A methionine sits on a helix among acidic side chains, an oily foothold in a charged landscape. It marks the site we are looking at, on an ASCH domain-containing protein from Methanobrevibacter.

Here is the target: MINLIKFNKKYYQSIIDGIKTQTLRTSNKRLLEDEIVKAIFPGTELELKIKITDIGYKQFKYLNEEDAMLEGYDSLDELKKDLLSIYPRLDNFDRLYYYRFKVVDDNA

And here is our starting binder, a nanobody: QLQLVESGGGLVQAGGSMRLSCAASGSIDGLLWGWHRQAPGKQRELVAAILDDVTRYDDSVKGRFTISRDNTKNTVYLQMNSLKVEDTAVYYCARLVAPSDEGSYWGQGTQVTVSS

In silico complex, binder last:
């Protein structure tokens, strides 16, 4: 059974282009390094296979401009603003789990 | 509409150097920029990205390629050193946009060919 991970459809093109290569979650998804996961985009028929390349966690206050870049944002403020819209009770000391990934080409 | 024009590609011997330029029709300051490449029969892949002073590189080019920018010329650069035959590809400049239904904005591409 392959694990699923949901993304907003606004991230589809950036993920397939290799721009967004990190996702931040408020809970441990118990994914493994090198695991192949199905990315799905609710409200669409879009699907991607992604390989988890790095796993970790950091407190919200320790997000930096590199996180903004890996998430595909023009600034840390925009990343934090979007995260707070998704998780309105998030505070500086809350742990976020990061999953870094790349799209897997099934045609090889 | 944003227009991006890549230049600087061509033929180069393995071990050589080349600098690609991407001229934007508007300001580049405060935006996420990148270089992608596509080799024949392969998917387009991110090579390097820059946001302010933060840079990111694909593992295959780390230590050999440097992305940079000149805000006064609205130009993004890719300095490529120690070139290998496997670096042969069409290189595309991009204005990178993650939260967008339309995706990123791309130039027309510039061919880089590395001969052994």
């Amino acid at each position: 059974m392959i694990n699923l991970i949901k993304f907003n459809k606004k991230y589809y093109q950036s993920i397939i282009d290799g721009i967004k290569t990190q996702t931040l979650r408020t809970s441990n998804k118990r994914l493994l390094e090198d695991e192949i996961v199905k990315a799905i985009f609710p409200g669409t028929e879009l699907e991607l296979k992604i390989k988890i390349t790095d796993i970790g966690y950091k407190q919200f206050k320790y997000l930096n401009e590199e996180d903004a870049m890996l998430e595909g944002y023009d600034s840390l403020d925009e990343l934090k603003k979007d995260l707070l819209s998704i998780y309105p009770r998030l505070d500086n000391f809350d742990r976020l789990y990061y999953y870094r990934f790349k799209v897997v080409d099934d045609n090889a | 509409q944003l227009q991006l024009v890549e230049s600087g590609g061509g033929l180069v011997q393995a071990g050589g150097s080349m600098r690609l330029s991407c001229a934007a029709s508007g300001s580049i300051d405060g935006l996420l920029w990148g270089w992608h490449r596509q080799a024949p029969g392969k998917q387009r892949e991110l090579v390097a990205a820059i946001l302010d002073d933060v840079t990111r590189y694909d593992d295959s080019v780390k230590g050999r390629f440097t992305i940079s920018r000149d805000n006064t010329k609205n130009t993004v650069y890719l300095q490529m050193n120690s070139l290998k035959v496997e670096d042969t590809a069409v290189y595309y400049c991009a204005r990178l946009v993650a939260p967008s239904d339309e995706g990123s904005y791309w130039g027309q591409g510039t061919q880089v060919t590395v001969s052994s």

All structures and binding outcomes here are computed predictions, and none has been measured. Numbering runs sequentially along each chain.

That methionine is the target's Met69, and the binder's Leu32, Leu51, Val54 and Arg56 gather around it. The binder's Arg95 pairs with target Asp74, while more of its CDR3 loop lies along target Lys10, Tyr11 and Gly72. Each variant is built on the best design so far, which we call the template, and compared with it.

## Ser100Asp

Ser100Asp, in CDR3, is predicted to impair binding severely. The serine's backbone hydrogen-bonds to that of target Lys10, whereas the variant cannot be placed reliably. Evidently a nearby lysine does not guarantee an acid a welcome.

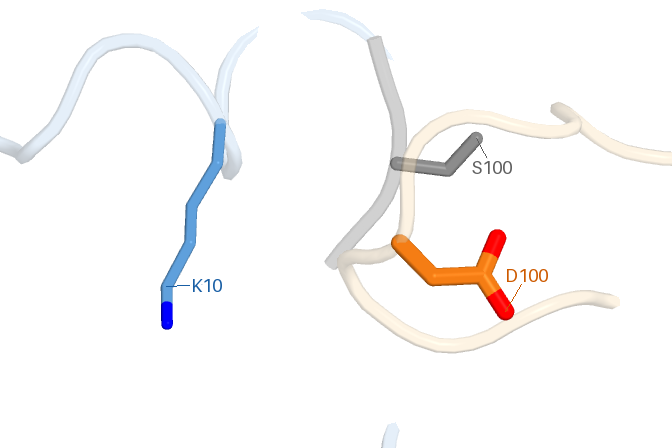
Ser100Asp beside target Lys10, with the old side chain gray, the new one orange and the target blue. Throughout, dashed lines are the polar contacts of just the one model drawn; the discussion ignores those that don't recur across predictions.

## Pro99Lys

With Pro99Lys, predicted affinity rises sharply, and this variant becomes the template. Proline rests against target Lys10, Tyr11 and Tyr73; lysine keeps only Tyr73, while binder His36 gains contact with target Ile19. Those contacts hardly explain the gain, though a positive charge may suit this acidic surface.

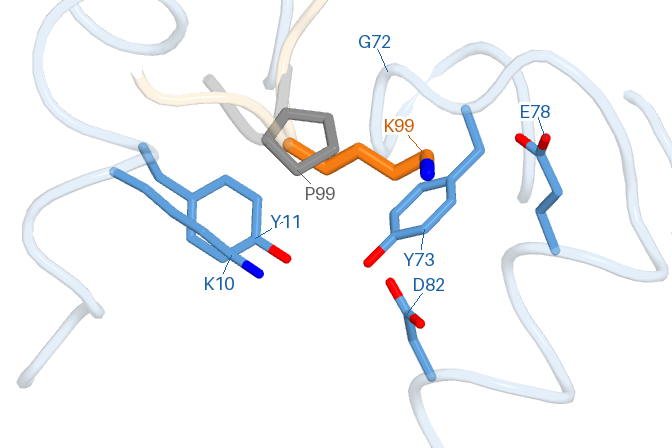
Pro99Lys with target Lys10, Tyr11, Tyr73, Glu78 and Asp82.

## Asp101Pro

Asp101Pro leaves predicted affinity essentially unchanged, so the template stays. This CDR3 position largely lets go of target Lys10, and binder Trp106 leaves target Asp17. Meanwhile binder Lys99 gains target Tyr11 and a salt bridge to Asp82, so the changes may cancel.

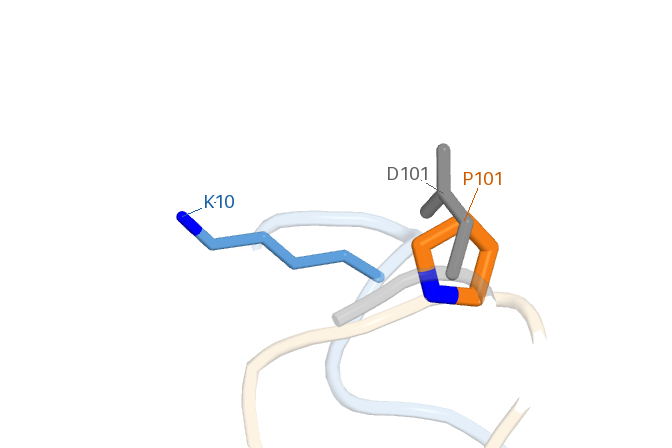
Asp101Pro next to target Lys10.

## Glu102Ala

Glu102Ala is expected to hurt badly. Neither side chain at this CDR3 position touches the target consistently, so the contacts offer us no explanation.

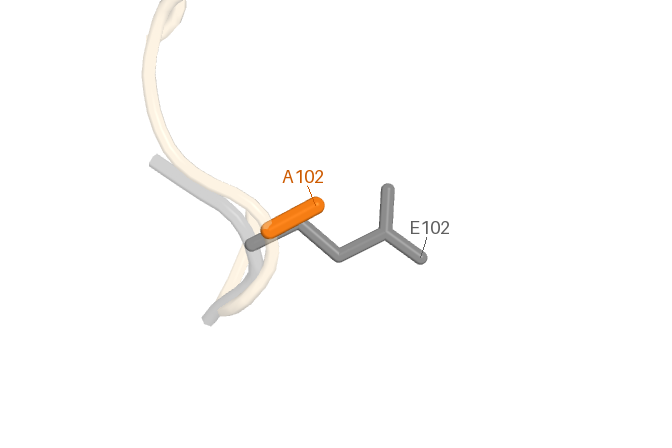
Glu102Ala, with no target residue near enough to draw.

## Val54Ala

In CDR2, Val54Ala is expected to reduce affinity. Valine spans target Glu65, Glu66 and Met69, but alanine reaches only Met69, and binder Trp106 loses target Asp17. The smaller side chain probably covers too little of the helix.

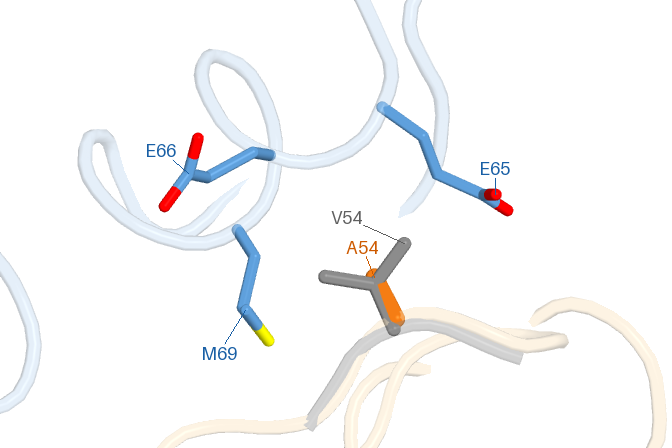
Val54Ala facing target Glu65, Glu66 and Met69.

## Arg56Asp

Predicted affinity falls steeply with Arg56Asp. In the template, this CDR2 arginine hydrogen-bonds to the backbone of target Gly18 and lies across Thr21, Met69 and Leu70. The variant yields no trustworthy complex, plausibly because aspartate lacks arginine's reach and its hydrogen-bond donors.

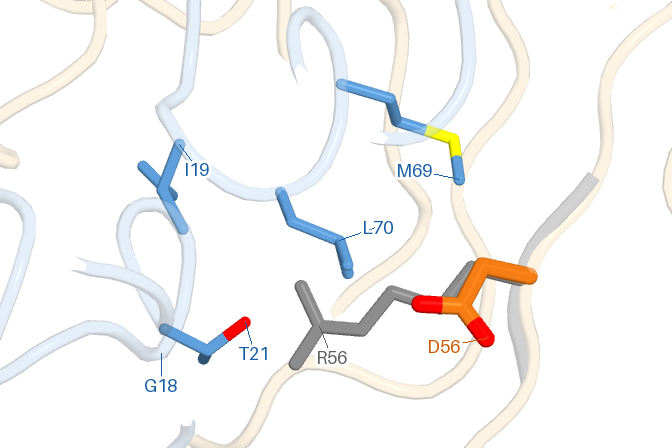
Arg56Asp overlaid on the template's pose, with target Gly18, Ile19, Thr21, Met69 and Leu70.

## Leu51Trp

Leu51Trp is predicted to weaken binding greatly. This CDR2 leucine nestles among target Glu65, Ala68, Met69 and Asp74, and with tryptophan the binder's placement becomes uncertain. We might infer that the space suits leucine's shape better than a broad ring.

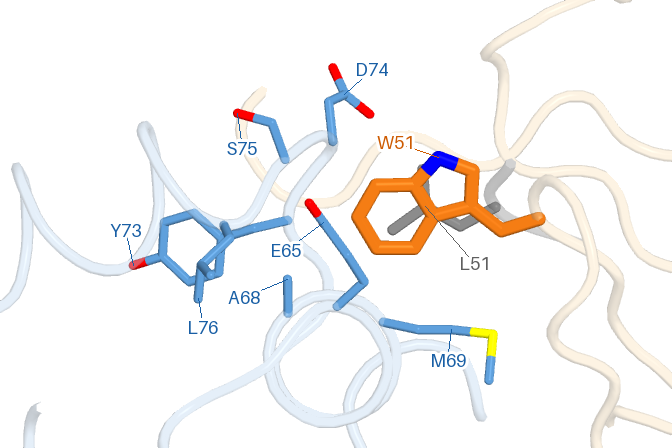
Leu51Trp among target Glu65, Ala68, Met69 and Asp74.

## Val54Asn, Thr55Ile, Ser100Gly

Together, Val54Asn, Thr55Ile and Ser100Gly are expected to hurt considerably, and no dependable arrangement emerges. Binder Thr55 and Ser100 only graze target Met69 and Lys10, respectively. Making position 54 polar may spoil its fit against Met69, but we cannot separate the swaps.

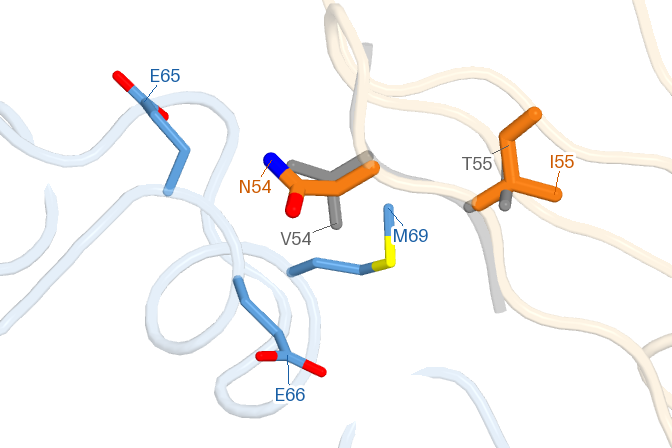
Val54Asn and Thr55Ile near target Glu65, Glu66 and Met69.

## Leu32Asn, Asp101Gly, Ser104Arg

Combining Leu32Asn, Asp101Gly and Ser104Arg sends predicted affinity far down. Leu32, in CDR1, covers target Gly72 and bonds through its backbone to Asp74; binder Asp101 meets target Lys10, and Ser104 skims target Ile19. The variant's position is unresolved, and any of the swaps could be responsible.

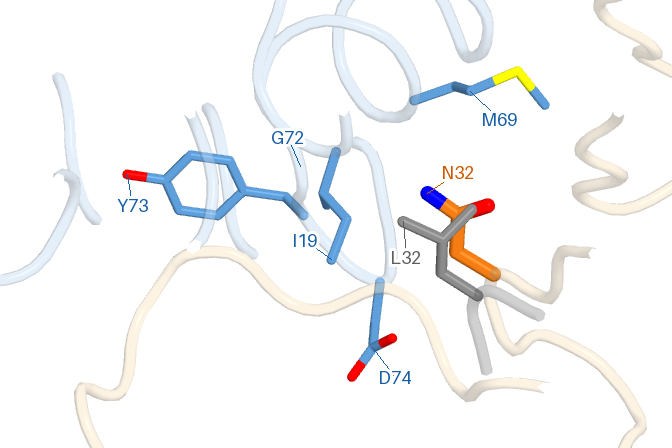
Leu32Asn with target Met69, Gly72 and Asp74.

## Leu51Asp, Thr55Arg, Ala98Asp

Leu51Asp, Thr55Arg and Ala98Asp are jointly predicted to impair binding heavily, leaving no credible binding mode. Acids replace both the leucine beside target Glu65 and Asp74 and the alanine against target Gly72. Charge repulsion is a reasonable guess, though no swap is isolated.

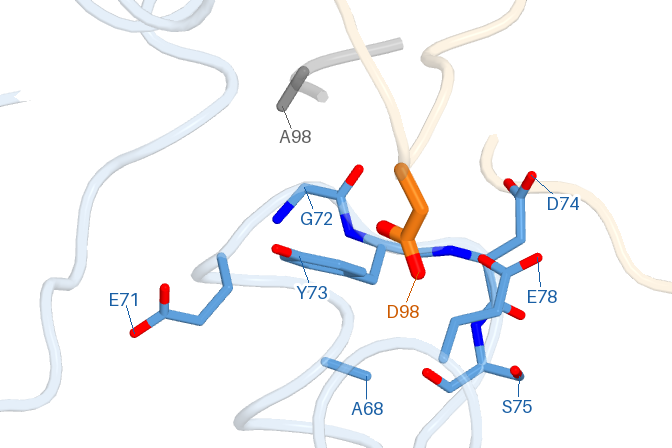
Ala98Asp overlaid on the template's pose, near target Glu71, Gly72, Asp74 and Glu78.

## Leu51Ile, Asp52Glu, Val54Trp

Leu51Ile with Asp52Glu and Val54Trp is expected to reduce affinity drastically. Isoleucine keeps target Met69 and Asp74 but loses Glu65 and Ala68. Glutamate still faces the like charge of target Glu65, and tryptophan retains valine's partners. Elsewhere, binder Lys99 gains target Asp82 and Trp106 loses target Asp17. A looser fit at position 51 may contribute.

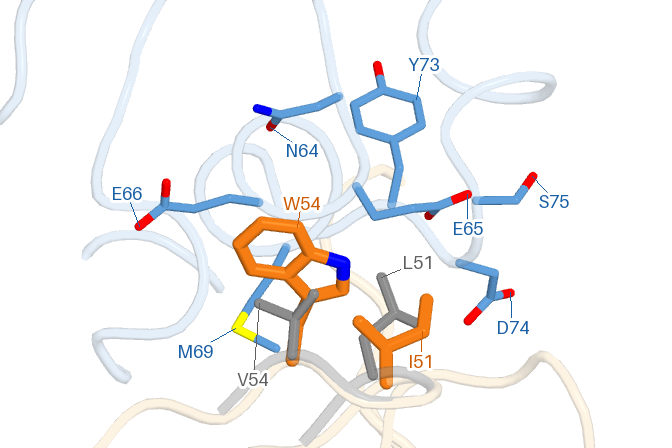
Leu51Ile and Val54Trp with target Glu65, Glu66, Met69 and Asp74.

## Leu51Arg

Leu51Arg brings a large fall in predicted affinity. Arginine forms a salt bridge with target Glu65 and a hydrogen bond to the Asp74 backbone, but gives up Ala68 and Met69. Binder Leu32 also loses target Gly72 and Asp74, and His36 loses target Ile19. The new polar contacts apparently cannot repay the disturbed packing.

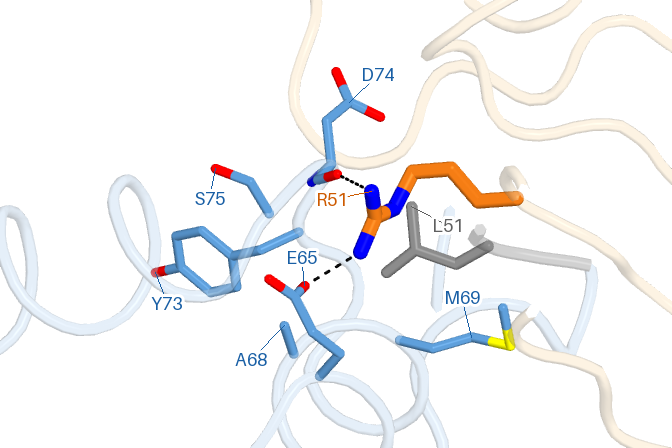
Leu51Arg amid target Glu65, Ala68, Met69 and Asp74.

## Leu51Phe

Leu51Phe is expected to hurt severely. Leucine's seat against target Ala68 and Met69 gives way to a complex too uncertain to interpret. Phenylalanine is also hydrophobic, which suggests that shape matters here as well as oiliness.

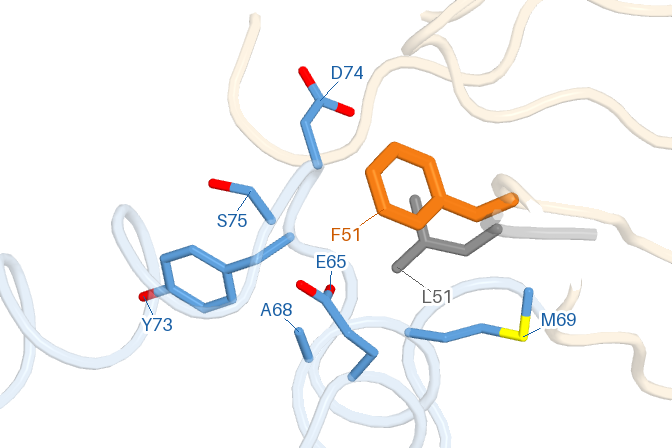
Leu51Phe beside target Glu65, Ala68, Met69 and Asp74.

## Leu32Lys, Leu51Thr, Leu96Val

Predicted affinity plunges with Leu32Lys, Leu51Thr and Leu96Val. These leucines touch target Gly72, Met69 and Ile19, respectively, and without them the binder finds no convincing placement. Thinning the nonpolar contact in all three loops may be the cause.

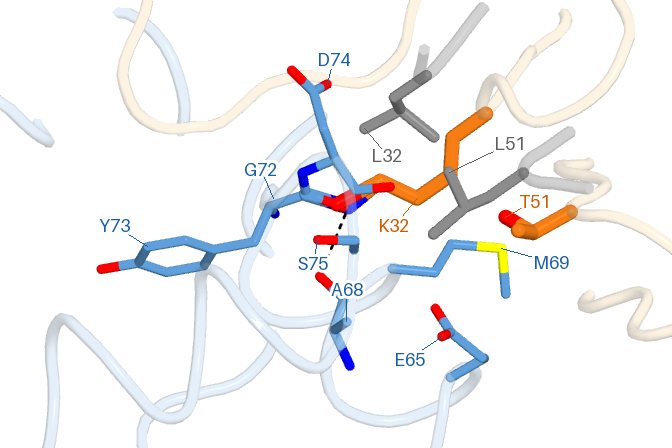
Leu32Lys and Leu51Thr with target Ala68, Met69, Gly72 and Asp74.

## Leu32Asn, Val54Asn, Thr55Leu

The set Leu32Asn, Val54Asn and Thr55Leu is predicted to impair binding greatly, with no reliable geometry to inspect. Polar amides replace side chains lying on target Gly72 and Met69. Burying amides without partners is costly, which could explain this result.

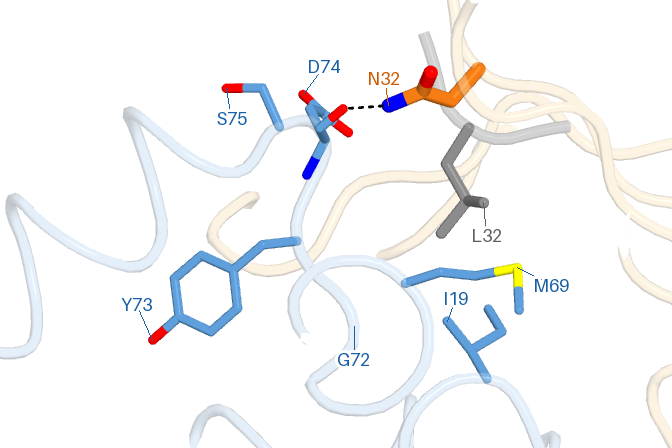
Leu32Asn near target Ile19, Met69, Gly72 and Asp74.

## Arg56Tyr, Ser100Asp, Ser104Thr

Arg56Tyr, Ser100Asp and Ser104Thr are expected to reduce affinity sharply, and the binder's orientation is unclear. Tyrosine may not reproduce arginine's bond to the target's Gly18 backbone. However, Ser100Asp alone fares badly in the starting design, so we cannot single out the tyrosine.

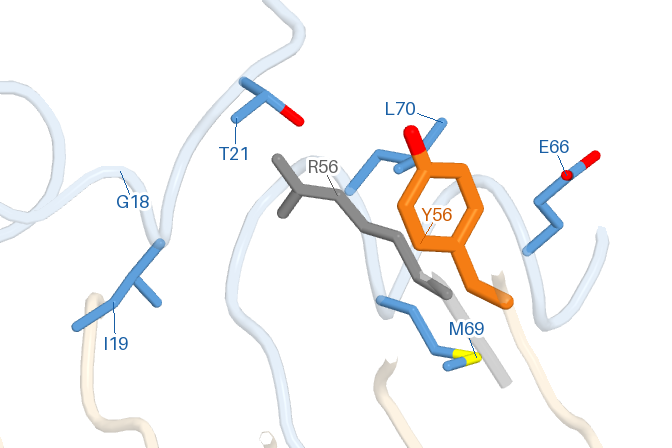
Arg56Tyr with target Gly18, Thr21, Met69 and Leu70.

## Leu31Lys, Asp52Asn, Val97Arg

Leu31Lys, Asp52Asn and Val97Arg are predicted to improve binding, and all three enter the template. Lysine settles against target Asp74, which leucine only brushes. Asparagine turns a like-charge encounter with target Glu65 into a hydrogen bond. Where valine grazes target Ser14 and Ile19, arginine forms salt bridges with Asp74 and Glu78.

Binder Ala98 also gains target Tyr73, and Lys99 meets target Lys10 despite their like charges, while binder His36 and Trp106 lose their packing against target Ile19 and Asp17. Better charge matching is the likely reason for the gain, with credit going to the group.

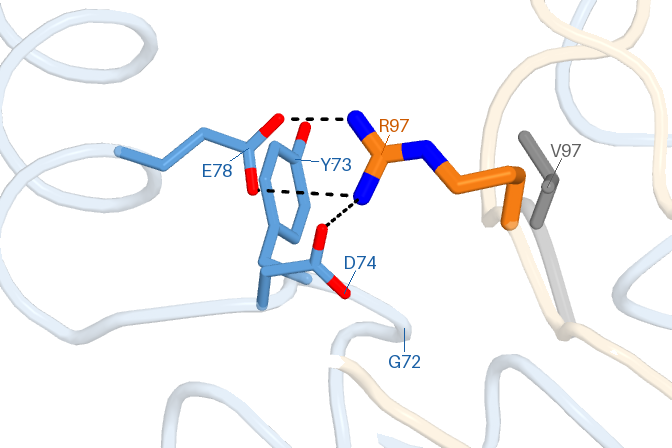
Val97Arg with target Gly72, Tyr73, Asp74 and Glu78.

## What this target wants

Our best design carries Leu31Lys, Asp52Asn, Val97Arg and Pro99Lys, and its predicted affinity is far above that of the start.

Here is its sequence: QLQLVESGGGLVQAGGSMRLSCAASGSIDGKLWGWHRQAPGKQRELVAAILNDVTRYDDSVKGRFTISRDNTKNTVYLQMNSLKVEDTAVYYCARLRAKSDEGSYWGQGTQVTVSS

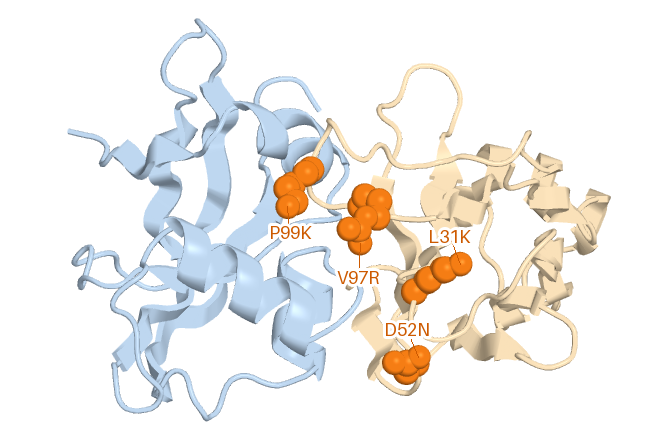
The whole final complex, target pale blue and binder pale orange, with side chains that differ from the start as orange spheres.

In this confidently modelled complex, the binder's Leu32, Leu51 and Val54 surround target Met69. The predictions favor aliphatic side chains there, especially leucine at 51. They also favor keeping Arg56, which lies across the methionine and bonds to the backbone of target Gly18 and Ile19. In CDR3, the small Ala98 and Ser100 make backbone hydrogen bonds with target Gly72 and Lys10.

Around that core, the predictions favor positive or neutral polar partners for the target's acids: binder Lys31, Arg95 and Arg97 at target Asp74, Arg97 also at Glu78, Lys99 at Asp82, and Asn52 at Glu65.

On the binder, they argue against rings or charges at 51, trimming Val54, and aspartate at 56 or 100; polar swaps at 32 also fare poorly, though they are tested only in combination. And they caution against removing acids indiscriminately, since Glu102 is preferred to alanine for reasons its contacts do not reveal.